# A nanobody against a DUF4440 domain-containing protein

The surface covered by this nanobody lay across helices, strands and loops of its target, a DUF4440 domain-containing protein. Aromatic and aliphatic side chains formed a hydrophobic pocket, bordered by charged and polar residues. The binder reached into the pocket with its CDR3 loop, while CDR2 lay against neighbouring strands and the target's C-terminal tail.

Target sequence: MKGRALATLLMGSWALTGSPAIADTTAEKAIRDALTRWTADFNARDASRICDLFAPDLRYDFRGQPERDFNAMCSGLKQALADRSKTLSYAFDIKEIIVSGDMAIVRLVWTSKLSRSDSGQVIETKEPGLDVFRRQPDGMWRISRYMAYEAP

Starting nanobody: DVQLVESGGGLVQPGGSLRLSCAASGRSLSRLINGWFRQAPGKEREFVVAIFKNGDAWDAVSLEGRFTISRDNAKNTVYLQINSLRPEDTAVYYCASRYYAPFILSFGADNFAYWGQGTLVTVSS

Structure prediction before any mutation:
């Protein structure tokens, strides 16, 4: 009666409550890991998984550009990594992650560095923006909506 | 929106120089990536040179540094200085502009949103 009742109560508490704070922490870690992995792959010029950060229903908007989709993103990333005349690299700084169920909003700043292979010329740009992540049927978090702009 | 108007095209001798102008209205060029393209008869439009917001310029390597872009913010005007002109430089030259966009850092013509009408440069043979 003694040890079994206590163990059942503890197990019941974890299984029954499913705390939103615990779910948010798990989602937040998965999102941070996804951004970190993508950035490492991009900077290593590894194209094998470069499209995996993005959901099939991706739509993204930049000022002065038409609305673009997953195919445009994936094609553009692969072309950028195949270009040997210049190197693009990224770093990011997450400002906040707001998780609500199977959706999350990430406020962040990307820093891009574009360099020419034949010179030391480097252009650095700060890119404040928002990512909308959605949990996919396979359980992975992917970017479904994206907007960003060039910092002043 | 940005309106772009090129001028300064004409007939020049081989070895000569020419300066093209691109006057803008509607928005300051200092906040944009500004570039020059050219299209020779029967060819696709090709990138020549661009200037970034910070003033750094990137030219096509094949042009051997003969093409220099500059910007005058007070006049809201971008220039293309073409030196050591050759007959193969004969083309319609276009001014173009775009906003910076993440992951869209190639100088392909499809990435530029605003275009002038073009100005013809003819280098006699």
């Amino acid at each position: 009666m003694k040890g079994r009742a206590l163990a059942t109560l503890l197990m019941g508490s974890w299984a029954l409550t499913g705390s939103p704070a615990i779910a948010d922490t798990t989602a937040e870690k998965a999102i941070r890991d996804a951004l970190t992995r993508w950035t490492a792959d991009f900077n290593a010029r590894d194209a094998s998984r470069i499209c995996d950060l993005f959901a099939p229903d991706l739509r993204y908007d930049f000022r002065g550009q038409p609305e673009r989709d997953f195919n445009a993103m994936c094609s553009g990333l692969k072309q950028a990594l195949a270009d040997r005349s210049k190197t693009l690299s990224y770093a990011f700084d997450i400002k906040e992650i707001i998780v609500s169920g199977d959706m999350a909003i990430v406020r962040l700043v990307w820093t891009s560095k574009l360099s020419r292979s034949d010179s030391g010329q480097v252009i650095e740009t700060k890119e404040p923006g928002l990512d909308v992540f959605r949990r996919q049927p396979d359980g992975m978090w992917r970017i479904s909506r994206y907007m960003a702009y060039e910092a002043p | 929106d940005v309106q772009l108007v090129e001028s300064g095209g004409g007939l020049v001798q081989p070895g000569g120089s020419l300066r093209l102008s691109c006057a803008a209205s509607g928005r300051s060029l200092s906040r944009l990536i500004n570039g020059w393209f050219r299209q020779a008869p029967g060819k696709e439009r090709e990138f020549v040179v661009a200037i970034f917001k910070n003033g750094d310029a990137w030219d096509a390597v094949s042009l051997e540094g003969r093409f220099t872009i500059s910007r005058d913010n007070a006049k809201n005007t971008v220039y293309l200085q073409i030196n050591s002109l050759r007959p193969e430089d004969t083309a319609v030259y276009y001014c173009a502009s775009r906003y910076y966009a993440p992951f869209i850092l190639s100088f392909g013509a499809d990435n530029f949103a605003y275009w002038g009408q073009g100005t013809l440069v003819t280098v006699s043979s």

Numbering is sequential along each chain and follows no antibody scheme. All structures and outcomes came from computation, and none from an assay. Each trial mutated the binder and was compared with the working design, the best one up to that point.

## Trial 1: P102→L

The predicted effect of P102→L on binding was neutral. In CDR3, proline had rested against target F62 and E127. Leucine touched target Y90, W110 and E127, and its backbone hydrogen-bonded to Y90 and E127. Removing proline frees a backbone NH, but losses nearby may have offset any benefit: binder Y100 left target E127, and binder F103 left target L77. The mutation was not kept.

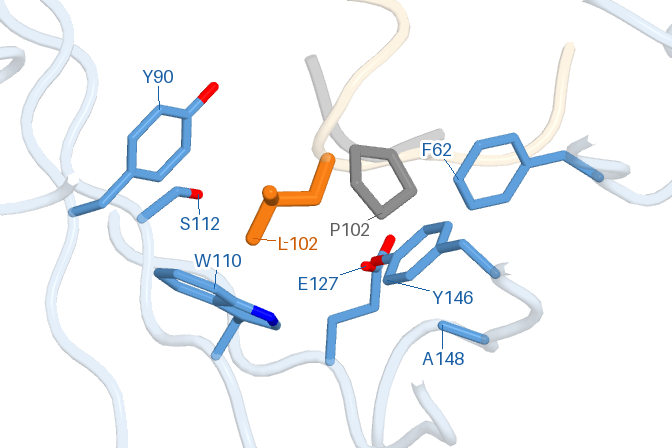
P102→L, with the old side chain in gray, the new one in orange, and target residues including F62, Y90, W110 and E127 in blue. Each close-up shows one of several predicted models, with close polar atoms joined by dashes; only those that persist from model to model count as bonds in the text.

## Trial 2: K53→R and P102→V

Swapped into the working design, K53→R and P102→V boosted predicted binding. In CDR2, lysine had touched target E150 and bonded to the backbone of A151; arginine formed a salt bridge with E150 and bonded to the backbone of E124.

Binder V102 made the same backbone bonds as leucine had and fitted against target Y90, W110, S112, T125 and E127. Binder F103, L105 and F107 gained hydrophobic contacts, although Y100 lost its hydrogen bonds. Both mutations were carried forward, and neither could be credited alone.

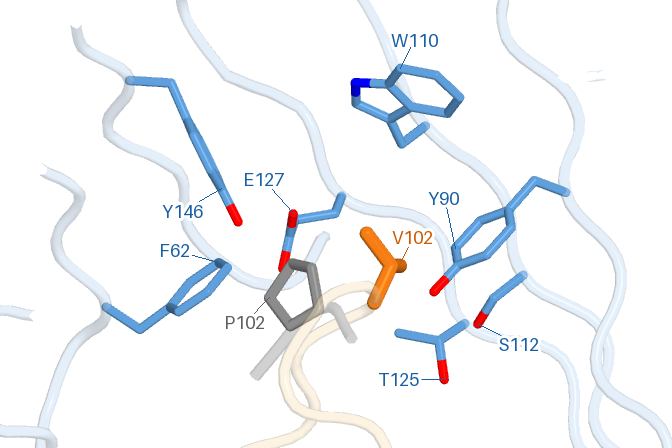
P102→V among target F62, Y90, W110, S112, T125 and E127.

## Trial 3: V102→A

When V102→A was evaluated, it neither helped nor hurt modelled binding. Alanine gave up valine's side-chain contacts but retained the backbone bonds to target Y90 and E127, while binder R53 and Y100 picked up contacts. Valine's extra bulk therefore seemed dispensable, or easily compensated. V102 stayed.

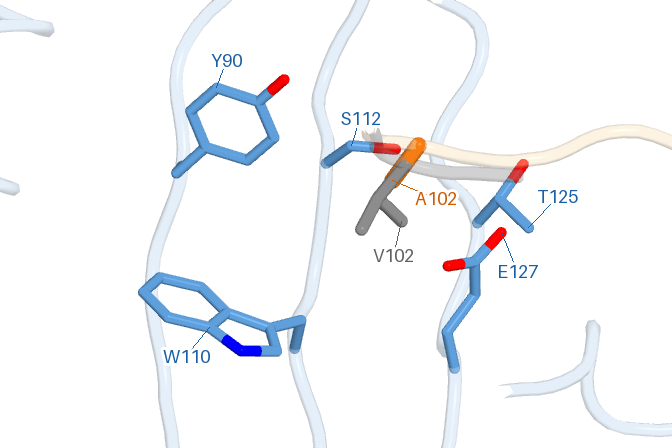
V102→A beside target Y90, W110, S112, T125 and E127.

## Trial 4: F112→Y

Given F112→Y, binding was expected to be essentially unaltered. Neither ring made a lasting contact with the target from this CDR3 position, so the added hydroxyl presumably had no partner across the interface. The working design retained F112.

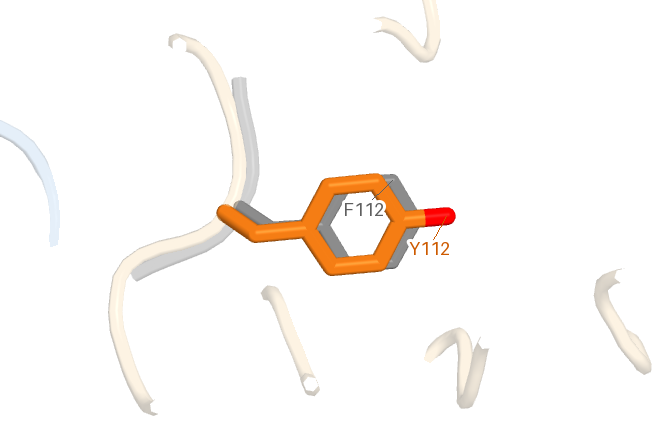
F112→Y, with no target residue near enough to be drawn.

## Trial 5: N111→D

With N111→D, the binder was predicted to perform like the working design. This CDR3 residue kept its backbone bond to target Q65, and its hydrogen bond to target R68 became a salt bridge. Among other shifts, however, binder D59 lost its salt bridge with target R116. The changes may have cancelled, and exposed charge pairs often add little because water competes for them. N111 remained.

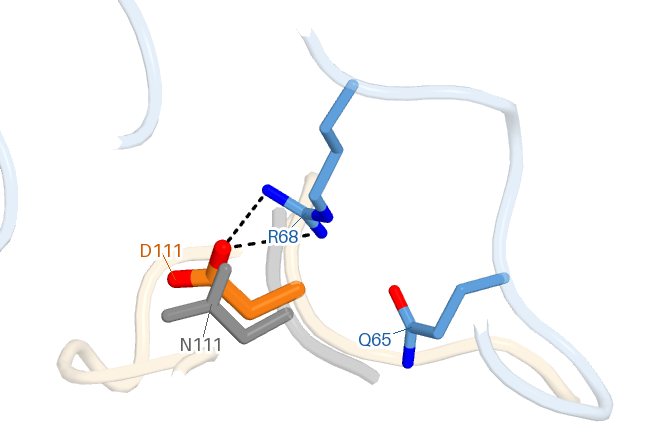
N111→D next to target Q65 and R68.

## Trial 6: Y99→R and F103→L

For Y99→R with F103→L, the direction of predicted binding was steeply downward. In CDR3, Y99 had hydrogen-bonded to target R63, while F103 had sat among target W38, M73, Y90, W110 and Y146. The mutant could not be placed reliably on the target, leaving its contacts unknown. Repulsion between arginines and an underfilled aromatic pocket were both plausible causes, which this trial could not separate. Both mutations were dropped.

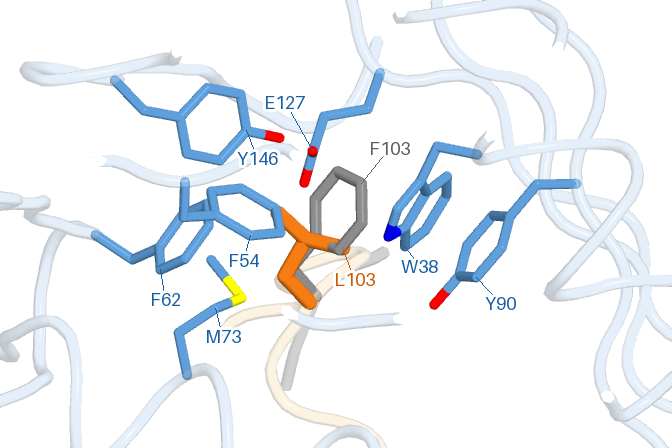
F103→L amid target residues including W38, M73, Y90 and Y146.

## Trial 7: R98→P

The computed effect of R98→P on binding was strongly negative. Arginine, near the start of CDR3, had only grazed target Q65, yet the proline variant gave no trustworthy arrangement of the complex. So slight a contact hardly explained the loss. Proline restricts the backbone and may have distorted the loop that reached the pocket. R98 was retained.

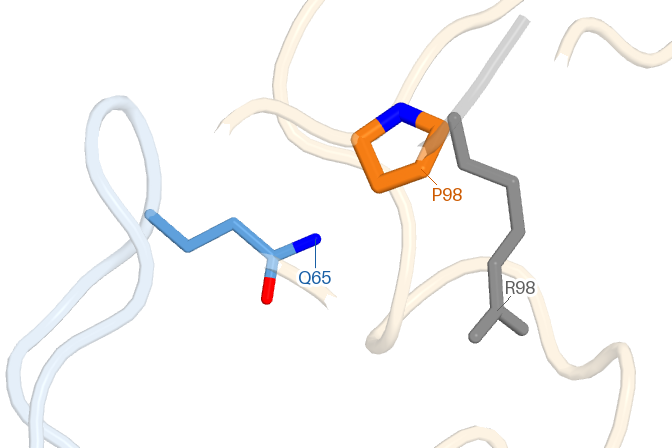
R98→P near target Q65.

## Trial 8: Y99→R and Y100→F

Introduced together, Y99→R and Y100→F impaired predicted binding. Binder R99 bonded to the backbone of target R63 but brought positive charges close together. Binder F100 still touched target T125 and lost tyrosine's contact with E150.

Charge repulsion was a reasonable suspect, though neither mutation was isolated. The decline was milder than in trial 6, which shared Y99→R, suggesting that F103→L had added to the damage there. The working design stood.

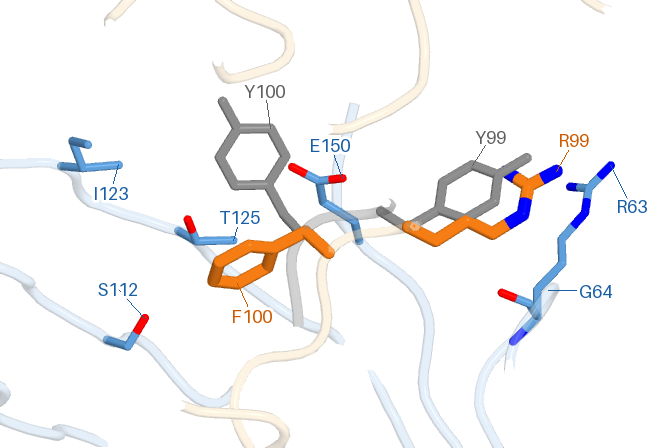
Y99→R and Y100→F with target R63, G64, T125 and E150.

## Trial 9: Y100→E

On evaluation, Y100→E helped modelled binding. Tyrosine had touched target T125 and E150, whereas glutamate touched only T125, so its own contacts did not explain the gain. Elsewhere, binder R53 gained hydrogen bonds to the backbone of target A151 and P152, and binder Y99 reached E150. Replacing the ring may have let these residues settle against the target's tail. Y100→E was carried forward.

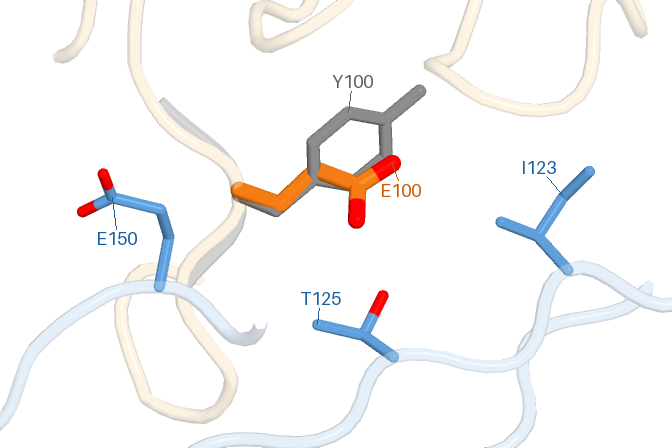
Y100→E beside target I123, T125 and E150.

## Trial 10: W58→D and I104→L

Given W58→D and I104→L, expected binding was about the same. In CDR2, tryptophan had covered target K86, L114, S115, R116 and I123. Aspartate surrendered most of that surface but formed salt bridges with K86 and R116, perhaps an even trade. In CDR3, L104 retained isoleucine's contacts with target Q65 and R68 and added F62. One mutation could have masked the other, and neither was kept.

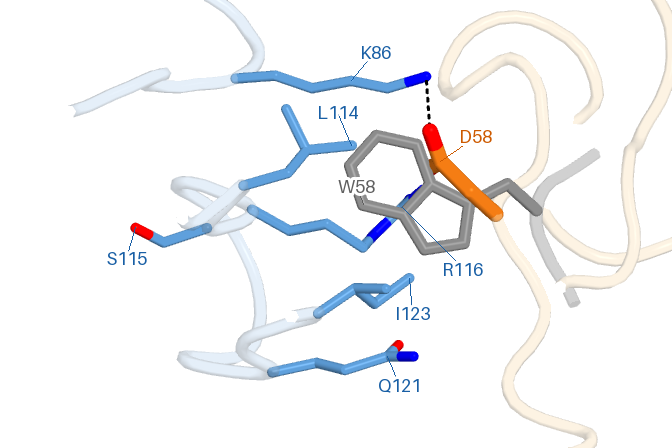
W58→D facing target K86, L114, R116 and I123.

## Trial 11: R98→S and L105→G

Carrying R98→S and L105→G, the binder was predicted to underperform the working design by a wide margin. Within CDR3, R98 had merely brushed target Q65, while L105 had nestled against target G76, L77, A80 and L88. No dependable binding geometry emerged for the mutant. Glycine would leave that hydrophobic patch uncovered and loosen the loop, but losing R98 might also have mattered, as trial 7 suggested. Both mutations were discarded.

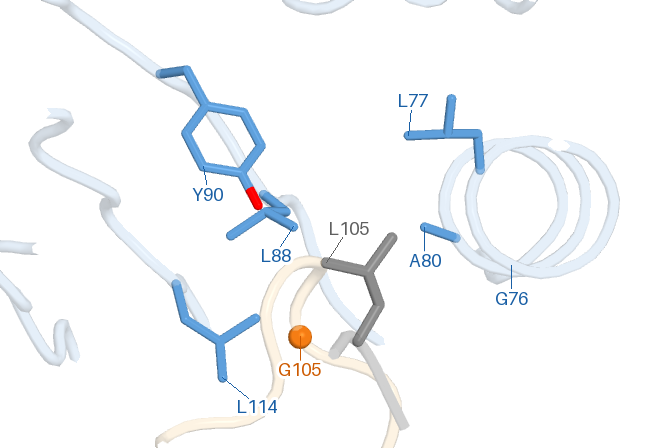
L105→G with target G76, L77, A80 and L88.

## Trial 12: R53→Y

For R53→Y, predicted binding moved downward. Arginine had hydrogen-bonded to the backbone of target A151 and P152; tyrosine lost those bonds and made only glancing contact with E150. A long, flexible, positively charged donor probably suited the oxygens of this acidic tail better than a stiff ring did. R53 stayed.

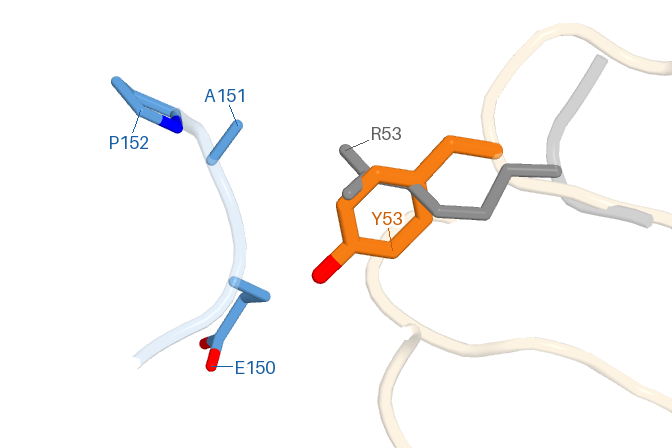
R53→Y alongside target E150, A151 and P152.

## Trial 13: W58→Y

The modelled effect of W58→Y on binding was positive. Tyrosine preserved the contacts with target K86, L114, R116 and I123, losing only S115. Binder L105 also gained target Y90, although binder Y99 and V102 lost target F62 and W110, respectively.

These exchanges gave no clear explanation. A smaller ring with a polar tip may have fitted this mixed hydrophobic and basic patch more comfortably. W58→Y was carried forward.

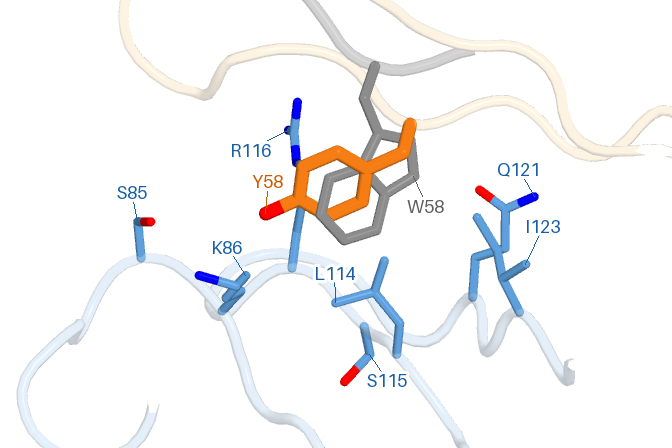
W58→Y against target K86, L114, S115, R116 and I123.

## Trial 14: L105→W

Placed in the working design, L105→W weakened predicted binding. Tryptophan still touched target G76, L77, A80 and L88, and replaced leucine's packing against Y90 with a hydrogen bond. Other binder residues even gained contacts, so the contacts alone did not account for the decline. The large, rigid ring may have fitted poorly beside the target's helix. L105 was retained.

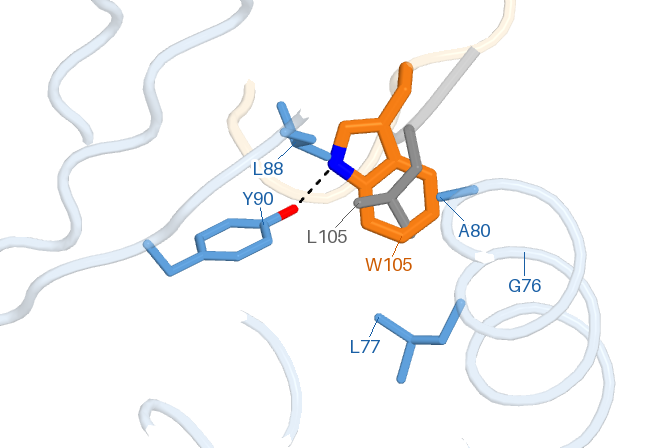
L105→W among target G76, L77, A80, L88 and Y90.

## Trial 15: L105→R

Binding was computed for L105→R, which hurt it severely. Arginine left target G76, L77, A80 and Y90, lying instead along L88 and L114 and hydrogen-bonding to T125. New polar contacts, including a salt bridge from binder R31 to target E150, did not compensate. Together with the glycine and tryptophan variants, this pointed to a preference for a medium-sized, nonpolar side chain. The mutation was dropped.

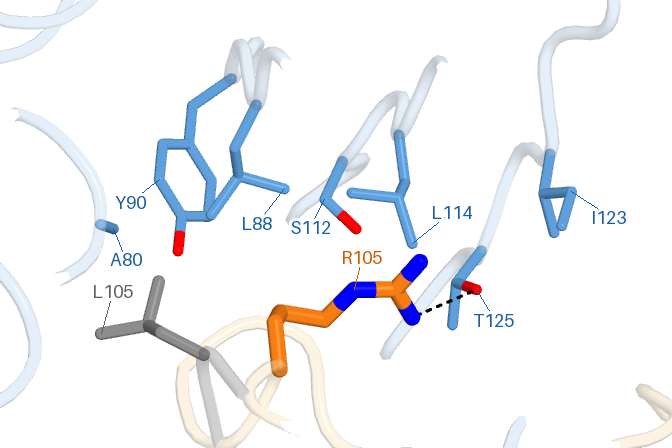
L105→R with target A80, L88, Y90, L114 and T125.

## Trial 16: D110→N

Given D110→N, no real change in binding was expected. At this CDR3 position, aspartate and asparagine both only skimmed target Q65 and R68, so the negative charge apparently contributed little. The working design kept D110.

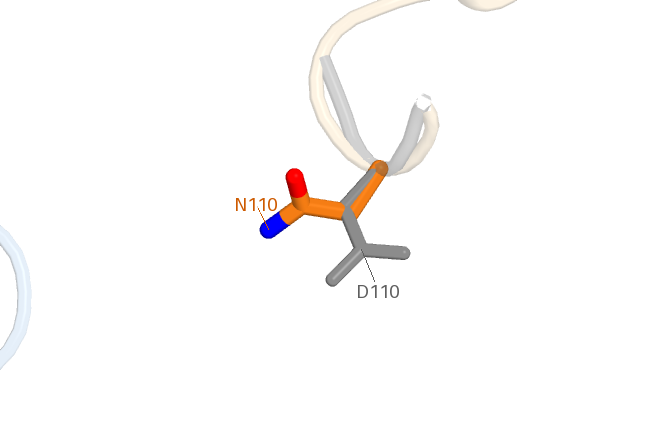
D110→N, with no target residue close enough to appear.

## The resulting design

The best design overall carried K53→R, W58→Y, Y100→E and P102→V. It was predicted to bind far better than the starting nanobody, and its interface was modelled with confidence.

Final nanobody: DVQLVESGGGLVQPGGSLRLSCAASGRSLSRLINGWFRQAPGKEREFVVAIFRNGDAYDAVSLEGRFTISRDNAKNTVYLQINSLRPEDTAVYYCASRYEAVFILSFGADNFAYWGQGTLVTVSS

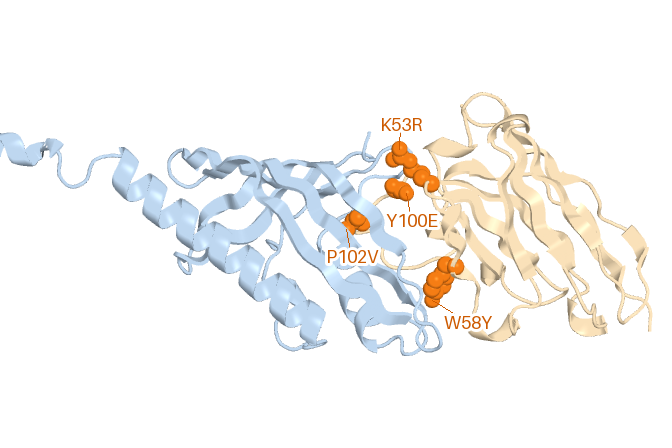
The whole final complex, with the target in pale blue, the binder in pale orange and the side chains that differ from the start as orange spheres.

## What this target wants from a binder

The predictions favored a hydrophobic CDR3 tip at the centre of the interface. Binder F103 occupied the largely aromatic pocket of target W38, M73, Y90, W110 and Y146, though it was never mutated alone. At binder position 105, leucine was preferred against target G76, L77, A80 and L88. Position 102 accepted valine or alanine, with its backbone bonded to target Y90 and E127.

Around that centre, the predictions favored arginine at binder position 53 for the target's tail, tyrosine at 58 for the patch around target L114 and R116, and glutamate over tyrosine at 100. Conservative mutations at binder positions 110 to 112 made little difference.

The changes to avoid, by the same predictions, were proline at binder position 98, tyrosine at 53, and a bulky ring or positive charge at 105. Paired mutations also cautioned, less directly, against shrinking binder F103 or L105 and against placing arginine at position 99, beside target R63.